Side-chain swaps in a minibinder against an ArsR family protein

The target was a bacterial regulatory protein of the ArsR family, from Pseudomonadota: MISAYRSDIPPEWLHLSHVFAALGDEERQRILLLFEPGAPLNASDIARASTLSRTTVSHHLKLLCDAGILERSRHGREIHFRLCAAALIGHLKSVIDYLEDHR

The starting design was a minibinder of 75 residues: DDDVDPDEPVDAAVARLLRNTRRNGLDYLIGPLRRVLRRLERLLAAGRSVRPALKGLHIFSRAFPVVQREIEASQ

In silico complex, binder last:
Amino acid sequence: MISAYRSDIPPEWLHLSHVFAALGDEERQRILLLFEPGAPLNASDIARASTLSRTTVSHHLKLLCDAGILERSRHGREIHFRLCAAALIGHLKSVIDYLEDHR
Amino acid sequence: DDDVDPDEPVDAAVARLLRNTRRNGLDYLIGPLRRVLRRLERLLAAGRSVRPALKGLHIFSRAFPVVQREIEASQ
Repeated sequence: MISAYRSDIPPEWLHLSHVFAALGDEERQRILLLFEPGAPLNASDIARASTLSRTTVSHHLKLLCDAGILERSRHGREIHFRLCAAALIGHLKSVIDYLEDHR
Repeated sequence: DDDVDPDEPVDAAVARLLRNTRRNGLDYLIGPLRRVLRRLERLLAAGRSVRPALKGLHIFSRAFPVVQREIEASQ
């Protein structure tokens, strides 16, 4: 039993929890493993590298973008995705700061 | 520091993290969270893949909902 809880769950915790929910799927983890620095991918690239349908890939990409783990950009008529950690870093900092402030 | 053991199964790491958090309280999470944060920052600053950080993030993705549910149950 966790015995040192504070009185309520802070918003910072819930924001980080949302990101972790997006990261908690094995298929999304495999998708993230495809990304390399400076090498954005489109949905067709990801579908070719996986066993997933294009529709399933697009769904996963939307969830990862909504959580701020991927950033989408438009290049002509194509949508490209890249791994972005800025939001995750911000959420991690916020939870750490909250825990330190309420020890 | 890099304290995620690449040879430890994720399920075992999750169980160990939860046991320590239950025993020591939420303050226990500060160290592990800060280590993941610092690893991400170092990799991005170096322009390197974040792949080495994904196992640690996966461990948290499994542990965090359990911790959250236990907090809610204690309210």

The site was largely helical and hydrophobic, with charged residues around it. At the start, the binder's helix 2 lay along target I89, L92, I96 and L99, forming salt bridges with K93 and E100. Its helix 3 ran from target L32 and L33 past L23 and F20 to W13. All structures and outcomes here were computed, and none was measured in an assay.

Design 1. The swap L57R was tried, and predicted binding dropped steeply. Binder L57, on helix 3, had rested against target L88, whereas the arginine variant could not be placed reliably on the target. A long, charged side chain probably could not settle into this hydrophobic spot. The leucine stayed.

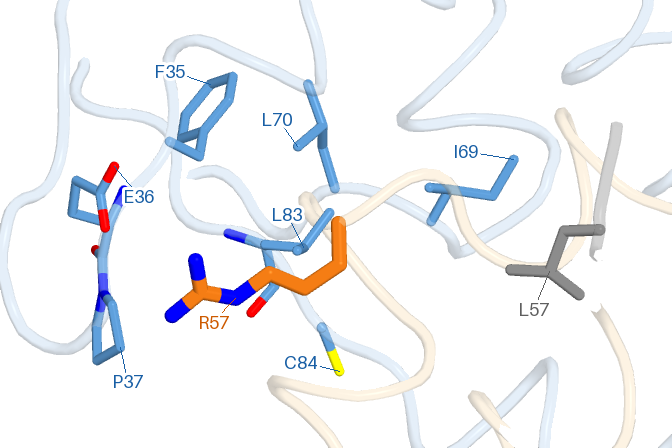
L57R is overlaid on the earlier pose near target F35, L70 and L83, with the old side chain gray, the new one orange and target residues blue. The close-ups each come from a single predicted structure, whose polar contacts are dashed; a bond that most other predictions lack is treated as absent in the text.

Design 2. The E41D variant was predicted to bind less avidly than the starting design. On helix 2, E41 had lain against target I89 and formed a salt bridge with K93. Aspartate only grazed I89, the bridge disappeared, and the binder shifted. With the same charge but one methylene fewer, aspartate probably lacked the reach, and E41 was retained.

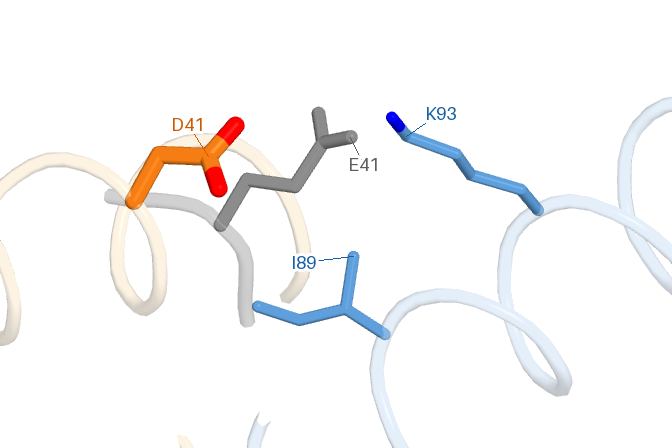
E41D is shown with target I89 and K93.

Design 3. P65L was evaluated, and the prediction was favorable. The proline on helix 3 had made no lasting contact, while leucine settled against target F20 and A21. Binder L54 and H58 also gained hydrogen bonds, although some contacts elsewhere lapsed. Leucine plausibly helped both by covering hydrophobic surface and by restoring the backbone NH that proline denies a helix. P65L was carried forward.

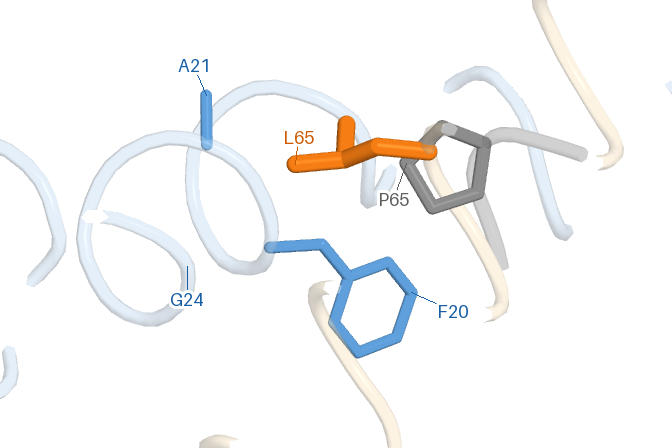
P65L is shown with target F20, A21 and G24.

Design 4. The predicted effect of L44H on binding was neutral. In the best design so far, this helix 2 leucine touched target P37; histidine leaned on A85 and I89 instead. Exchanging one patch for another seemed to cost little, which suggested that the position could accept a more polar side chain. The swap was not kept.

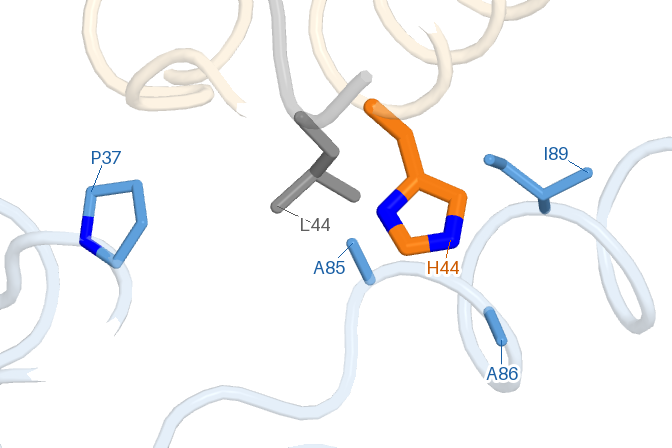
L44H is shown with target P37, A85 and I89.

Design 5. With H58R, modelled binding fell. On helix 3, H58 had lain against target G24, E26 and Q29 and formed a hydrogen bond with the backbone of L23. Arginine kept those neighbors but lost that bond, and it formed no salt bridge with E26. A flexible cation appeared to be a poor substitute for the ring, so histidine stayed.

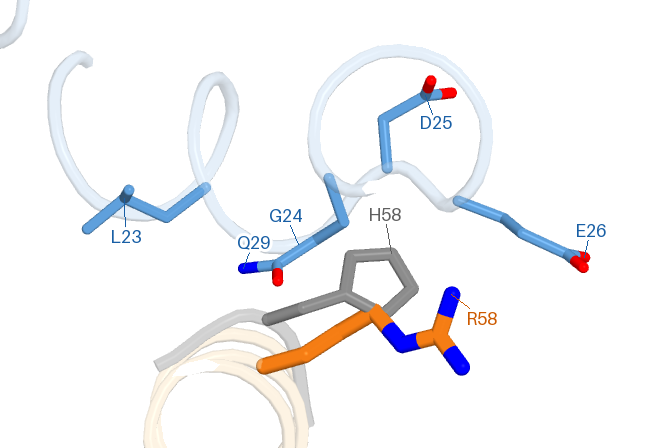
H58R is shown with target L23, G24, E26 and Q29.

Design 6. The H58W variant was expected to bind about as well as the best design so far. Tryptophan covered the same target residues G24, E26 and Q29, added D25, and hydrogen bonded to the backbone of G24 in place of L23. Like histidine, it offers a flat ring with an NH group, which may explain why it could stand in. It was not adopted.

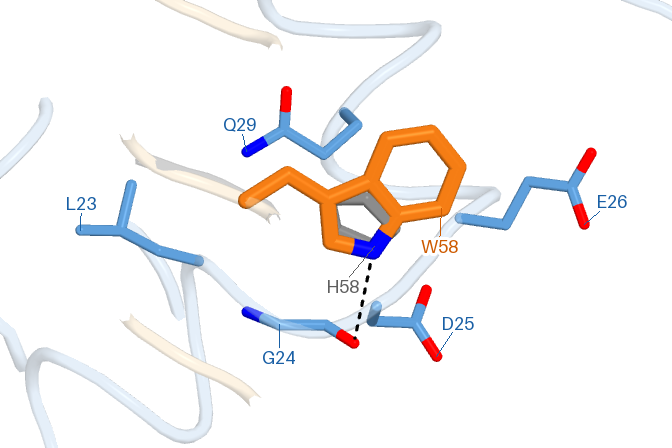
H58W is shown with target L23, G24, D25, E26 and Q29.

Design 7. H58S was evaluated, and the computed result was strongly unfavorable. Serine touched only target Q29, giving up G24, E26 and the bond to the L23 backbone. Taken together, the swaps at binder position 58 suggested that polarity alone was insufficient: bulk mattered, and a ring able to hydrogen bond served best. H58 remained.

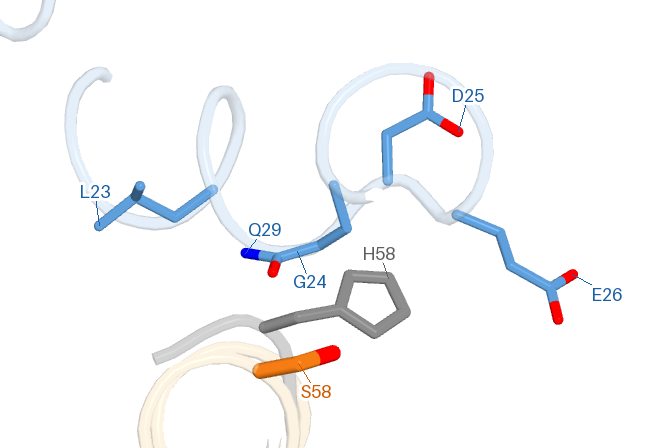
H58S is shown with target L23, G24, E26 and Q29.

Design 8. The predicted effect of L40D was strongly negative. On helix 2, L40 had sat against target I89, and with aspartate no dependable arrangement of the complex emerged. The likely cause was the cost of stripping water from a carboxylate in hydrophobic surroundings, perhaps compounded by aspartate's low helix propensity. The swap was discarded.

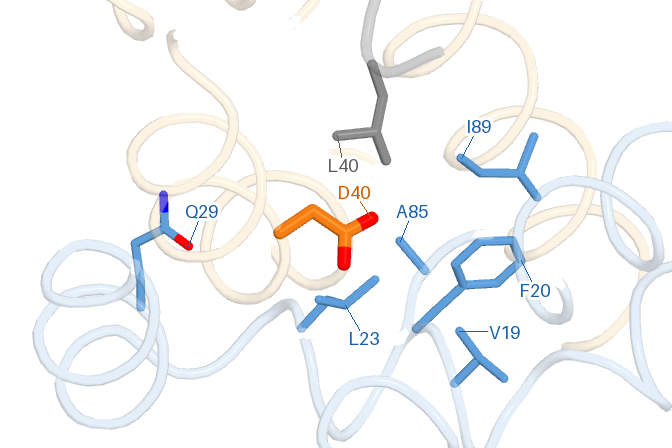
L40D is overlaid on the earlier pose, with target F20, L23, A85 and I89.

Design 9. When I30E was tried, predicted binding held steady. The helix 2 isoleucine had contacted target L99 and E100. Glutamate kept L99 and formed a salt bridge with target R103, but R103 also came close to the like-charged binder R34 and lost touch with binder D27. The gains and losses may have cancelled, and I30 stayed.

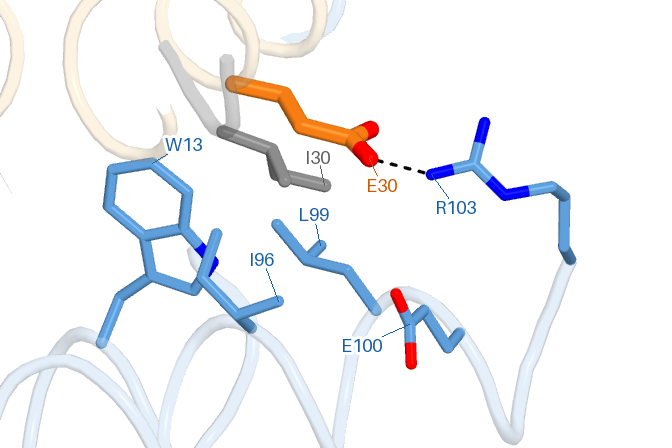
I30E is shown with target L99, E100 and R103.

Design 10. The L33A variant was predicted to bind more avidly than the best design so far. Leucine at this helix 2 position had touched target W13 and I96, and alanine kept only I96. However, binder V36 now met target L92, binder L37 regained I96, and binder L26 regained Y5. Trimming the side chain probably let the helix sit more snugly. L33A was carried forward with P65L.

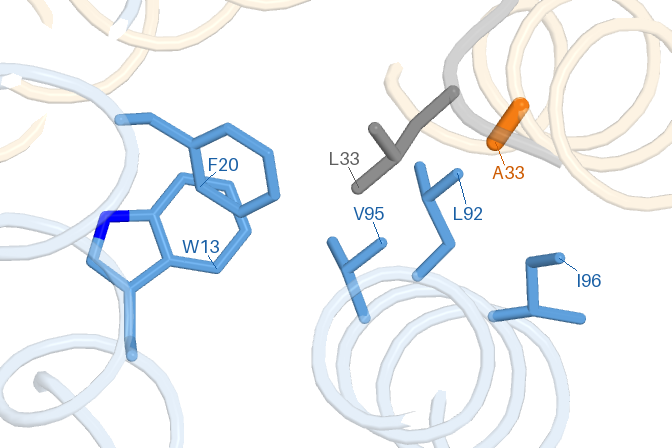
L33A is shown with target W13, L92 and I96.

Design 11. Q68H was evaluated, and the prediction was favorable. On helix 3, glutamine had touched target W13 and hydrogen bonded to S17; histidine lay against Y98 instead. Binder L26 also moved from target Y5 to H102 and R103, and binder D27 formed a salt bridge with R103. The benefit may have come from the meeting of two rings, the wider engagement of the target's C-terminal end, or both. Q68H was kept.

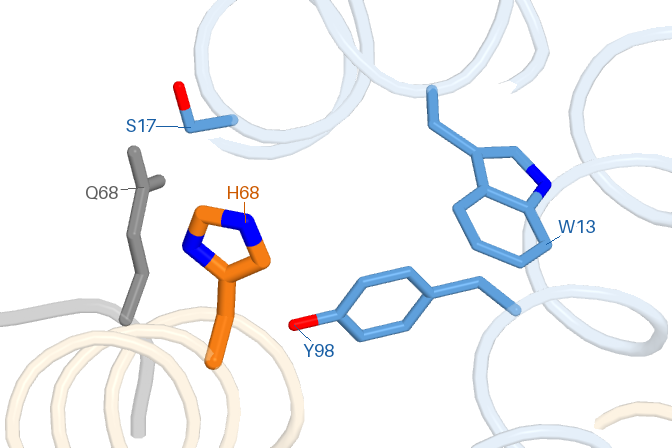
Q68H is shown with target W13, S17 and Y98.

Design 12. The modelled effect of R34M on binding was negative. On helix 2, R34 had both leaned on target I96 and formed a salt bridge with E100. Methionine preserved the hydrophobic contact but could not pair with the acid, which pointed to the charge as a useful part of arginine. R34 was retained.

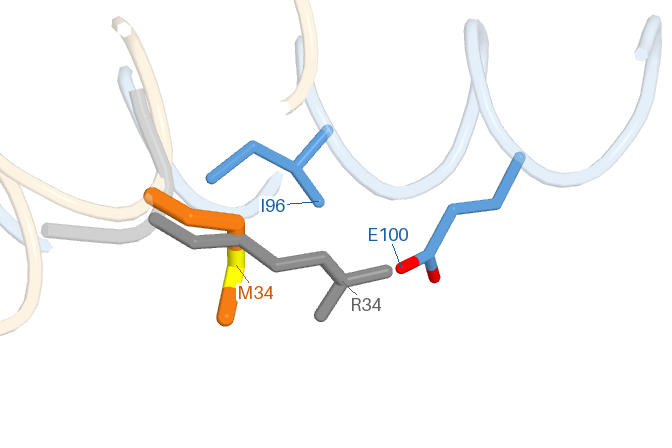
R34M is shown with target I96 and E100.

Design 13. L37N was tried, and predicted binding dropped. From helix 2, L37 had nestled among target I89, L92, K93 and I96, while asparagine reached only I89 and L92. Binder L26 and L29 also lost contacts near the target's C-terminus. A smaller, polar amide seemed ill suited to this greasy stretch, and the leucine stayed.

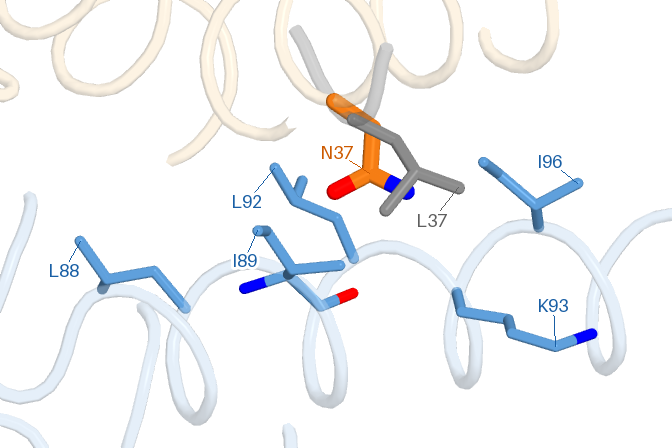
L37N is shown with target I89, L92, K93 and I96.

Design 14. The L29M variant was expected to bind less avidly than the best design so far. The helix 2 leucine had pressed against target L99, which methionine only brushed. Binder F60 lost L99 too, and binder L26 left target H102 and R103, although binder L54 and H58 recovered hydrogen bonds. Since both side chains are hydrophobic, leucine's branched shape probably mattered. L29 remained.

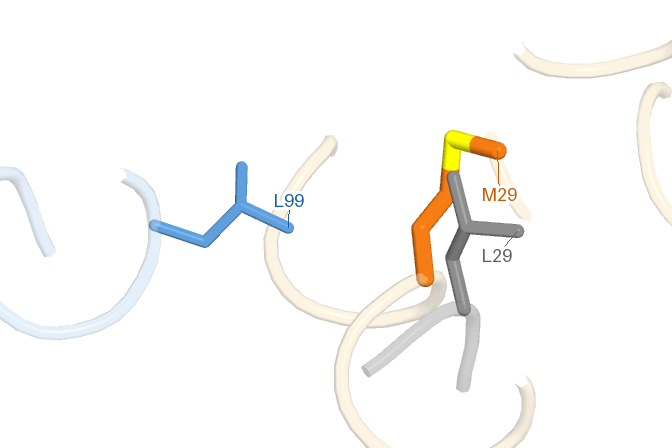
L29M is shown with target L99.

Design 15. L65Y was evaluated, and the computed result was unfavorable. By now L65 on helix 3 spanned target S17, F20 and A21, whereas tyrosine met only A21. The salt bridge from binder D27 to target R103 also disappeared. The larger, rigid ring apparently could not fit where leucine did, so L65 was kept.

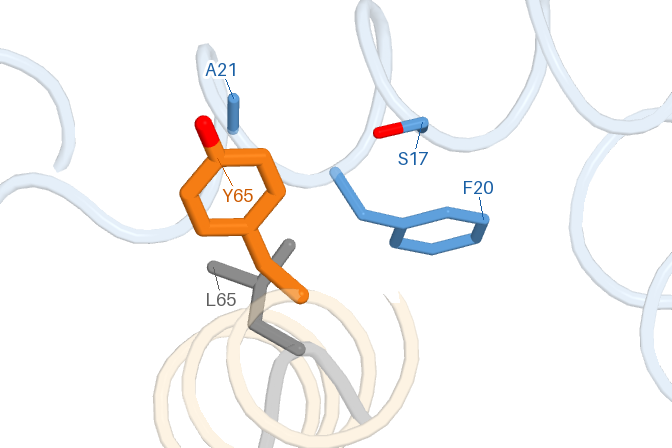
L65Y is shown with target S17, F20 and A21.

Design 16. The predicted effect of F64Y was negative. On helix 3, F64 had been surrounded by target L16, F20, V95, Y98 and L99. Tyrosine gained W13 but lost Y98 and L99. Its added hydroxyl was probably hard to accommodate in this largely nonpolar pocket, and the swap was set aside.

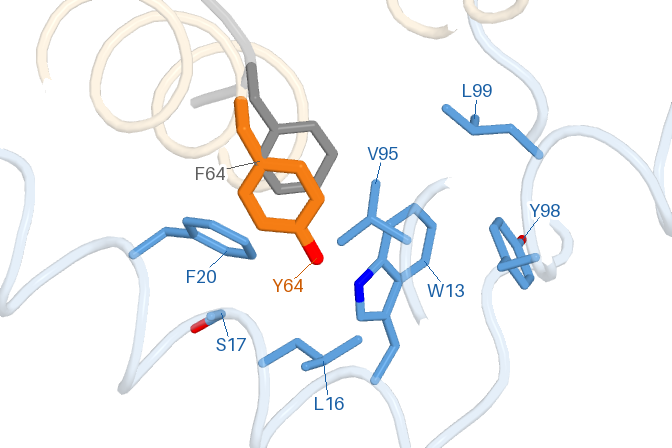
F64Y is shown with target W13, L16, F20, V95, Y98 and L99.

The best design overall combined L33A, P65L and Q68H. Its interface was modelled with confidence, and it was predicted to bind far better than the start.

Its sequence was: DDDVDPDEPVDAAVARLLRNTRRNGLDYLIGPARRVLRRLERLLAAGRSVRPALKGLHIFSRAFLVVHREIEASQ

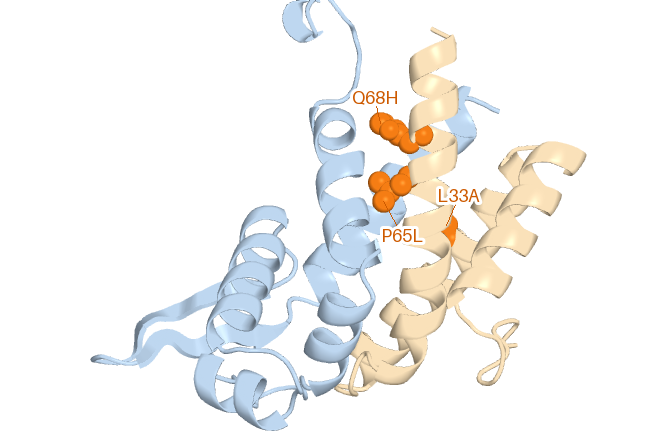
The final complex is shown with the target pale blue, the binder pale orange and the side chains from L33A, P65L and Q68H as orange spheres.

For this target, the predictions favored a hydrophobic face shared between the binder's helices 2 and 3. Leucines at binder positions 29, 37, 40 and 57 covered the target helix from L88 to L99, phenylalanine at 64 sat among target F20, V95 and L99, and leucine at 65 covered target F20 and A21. A small alanine was preferred to leucine at 33.

Around that face, they favored binder E41 and R34, with the reach and charge to pair with target K93 and E100, a hydrogen-bonding ring at 58, and histidine at 68 beside target Y98. Binder positions 30 and 44 tolerated glutamate and histidine, respectively, without gain. The predictions argued most strongly against aspartate at 40, arginine at 57 and serine at 58. They also disfavored an amide at 37, arginine at 58, tyrosine at 65 and an uncharged methionine at 34, and even the conservative swaps E41D, L29M and F64Y lowered predicted binding.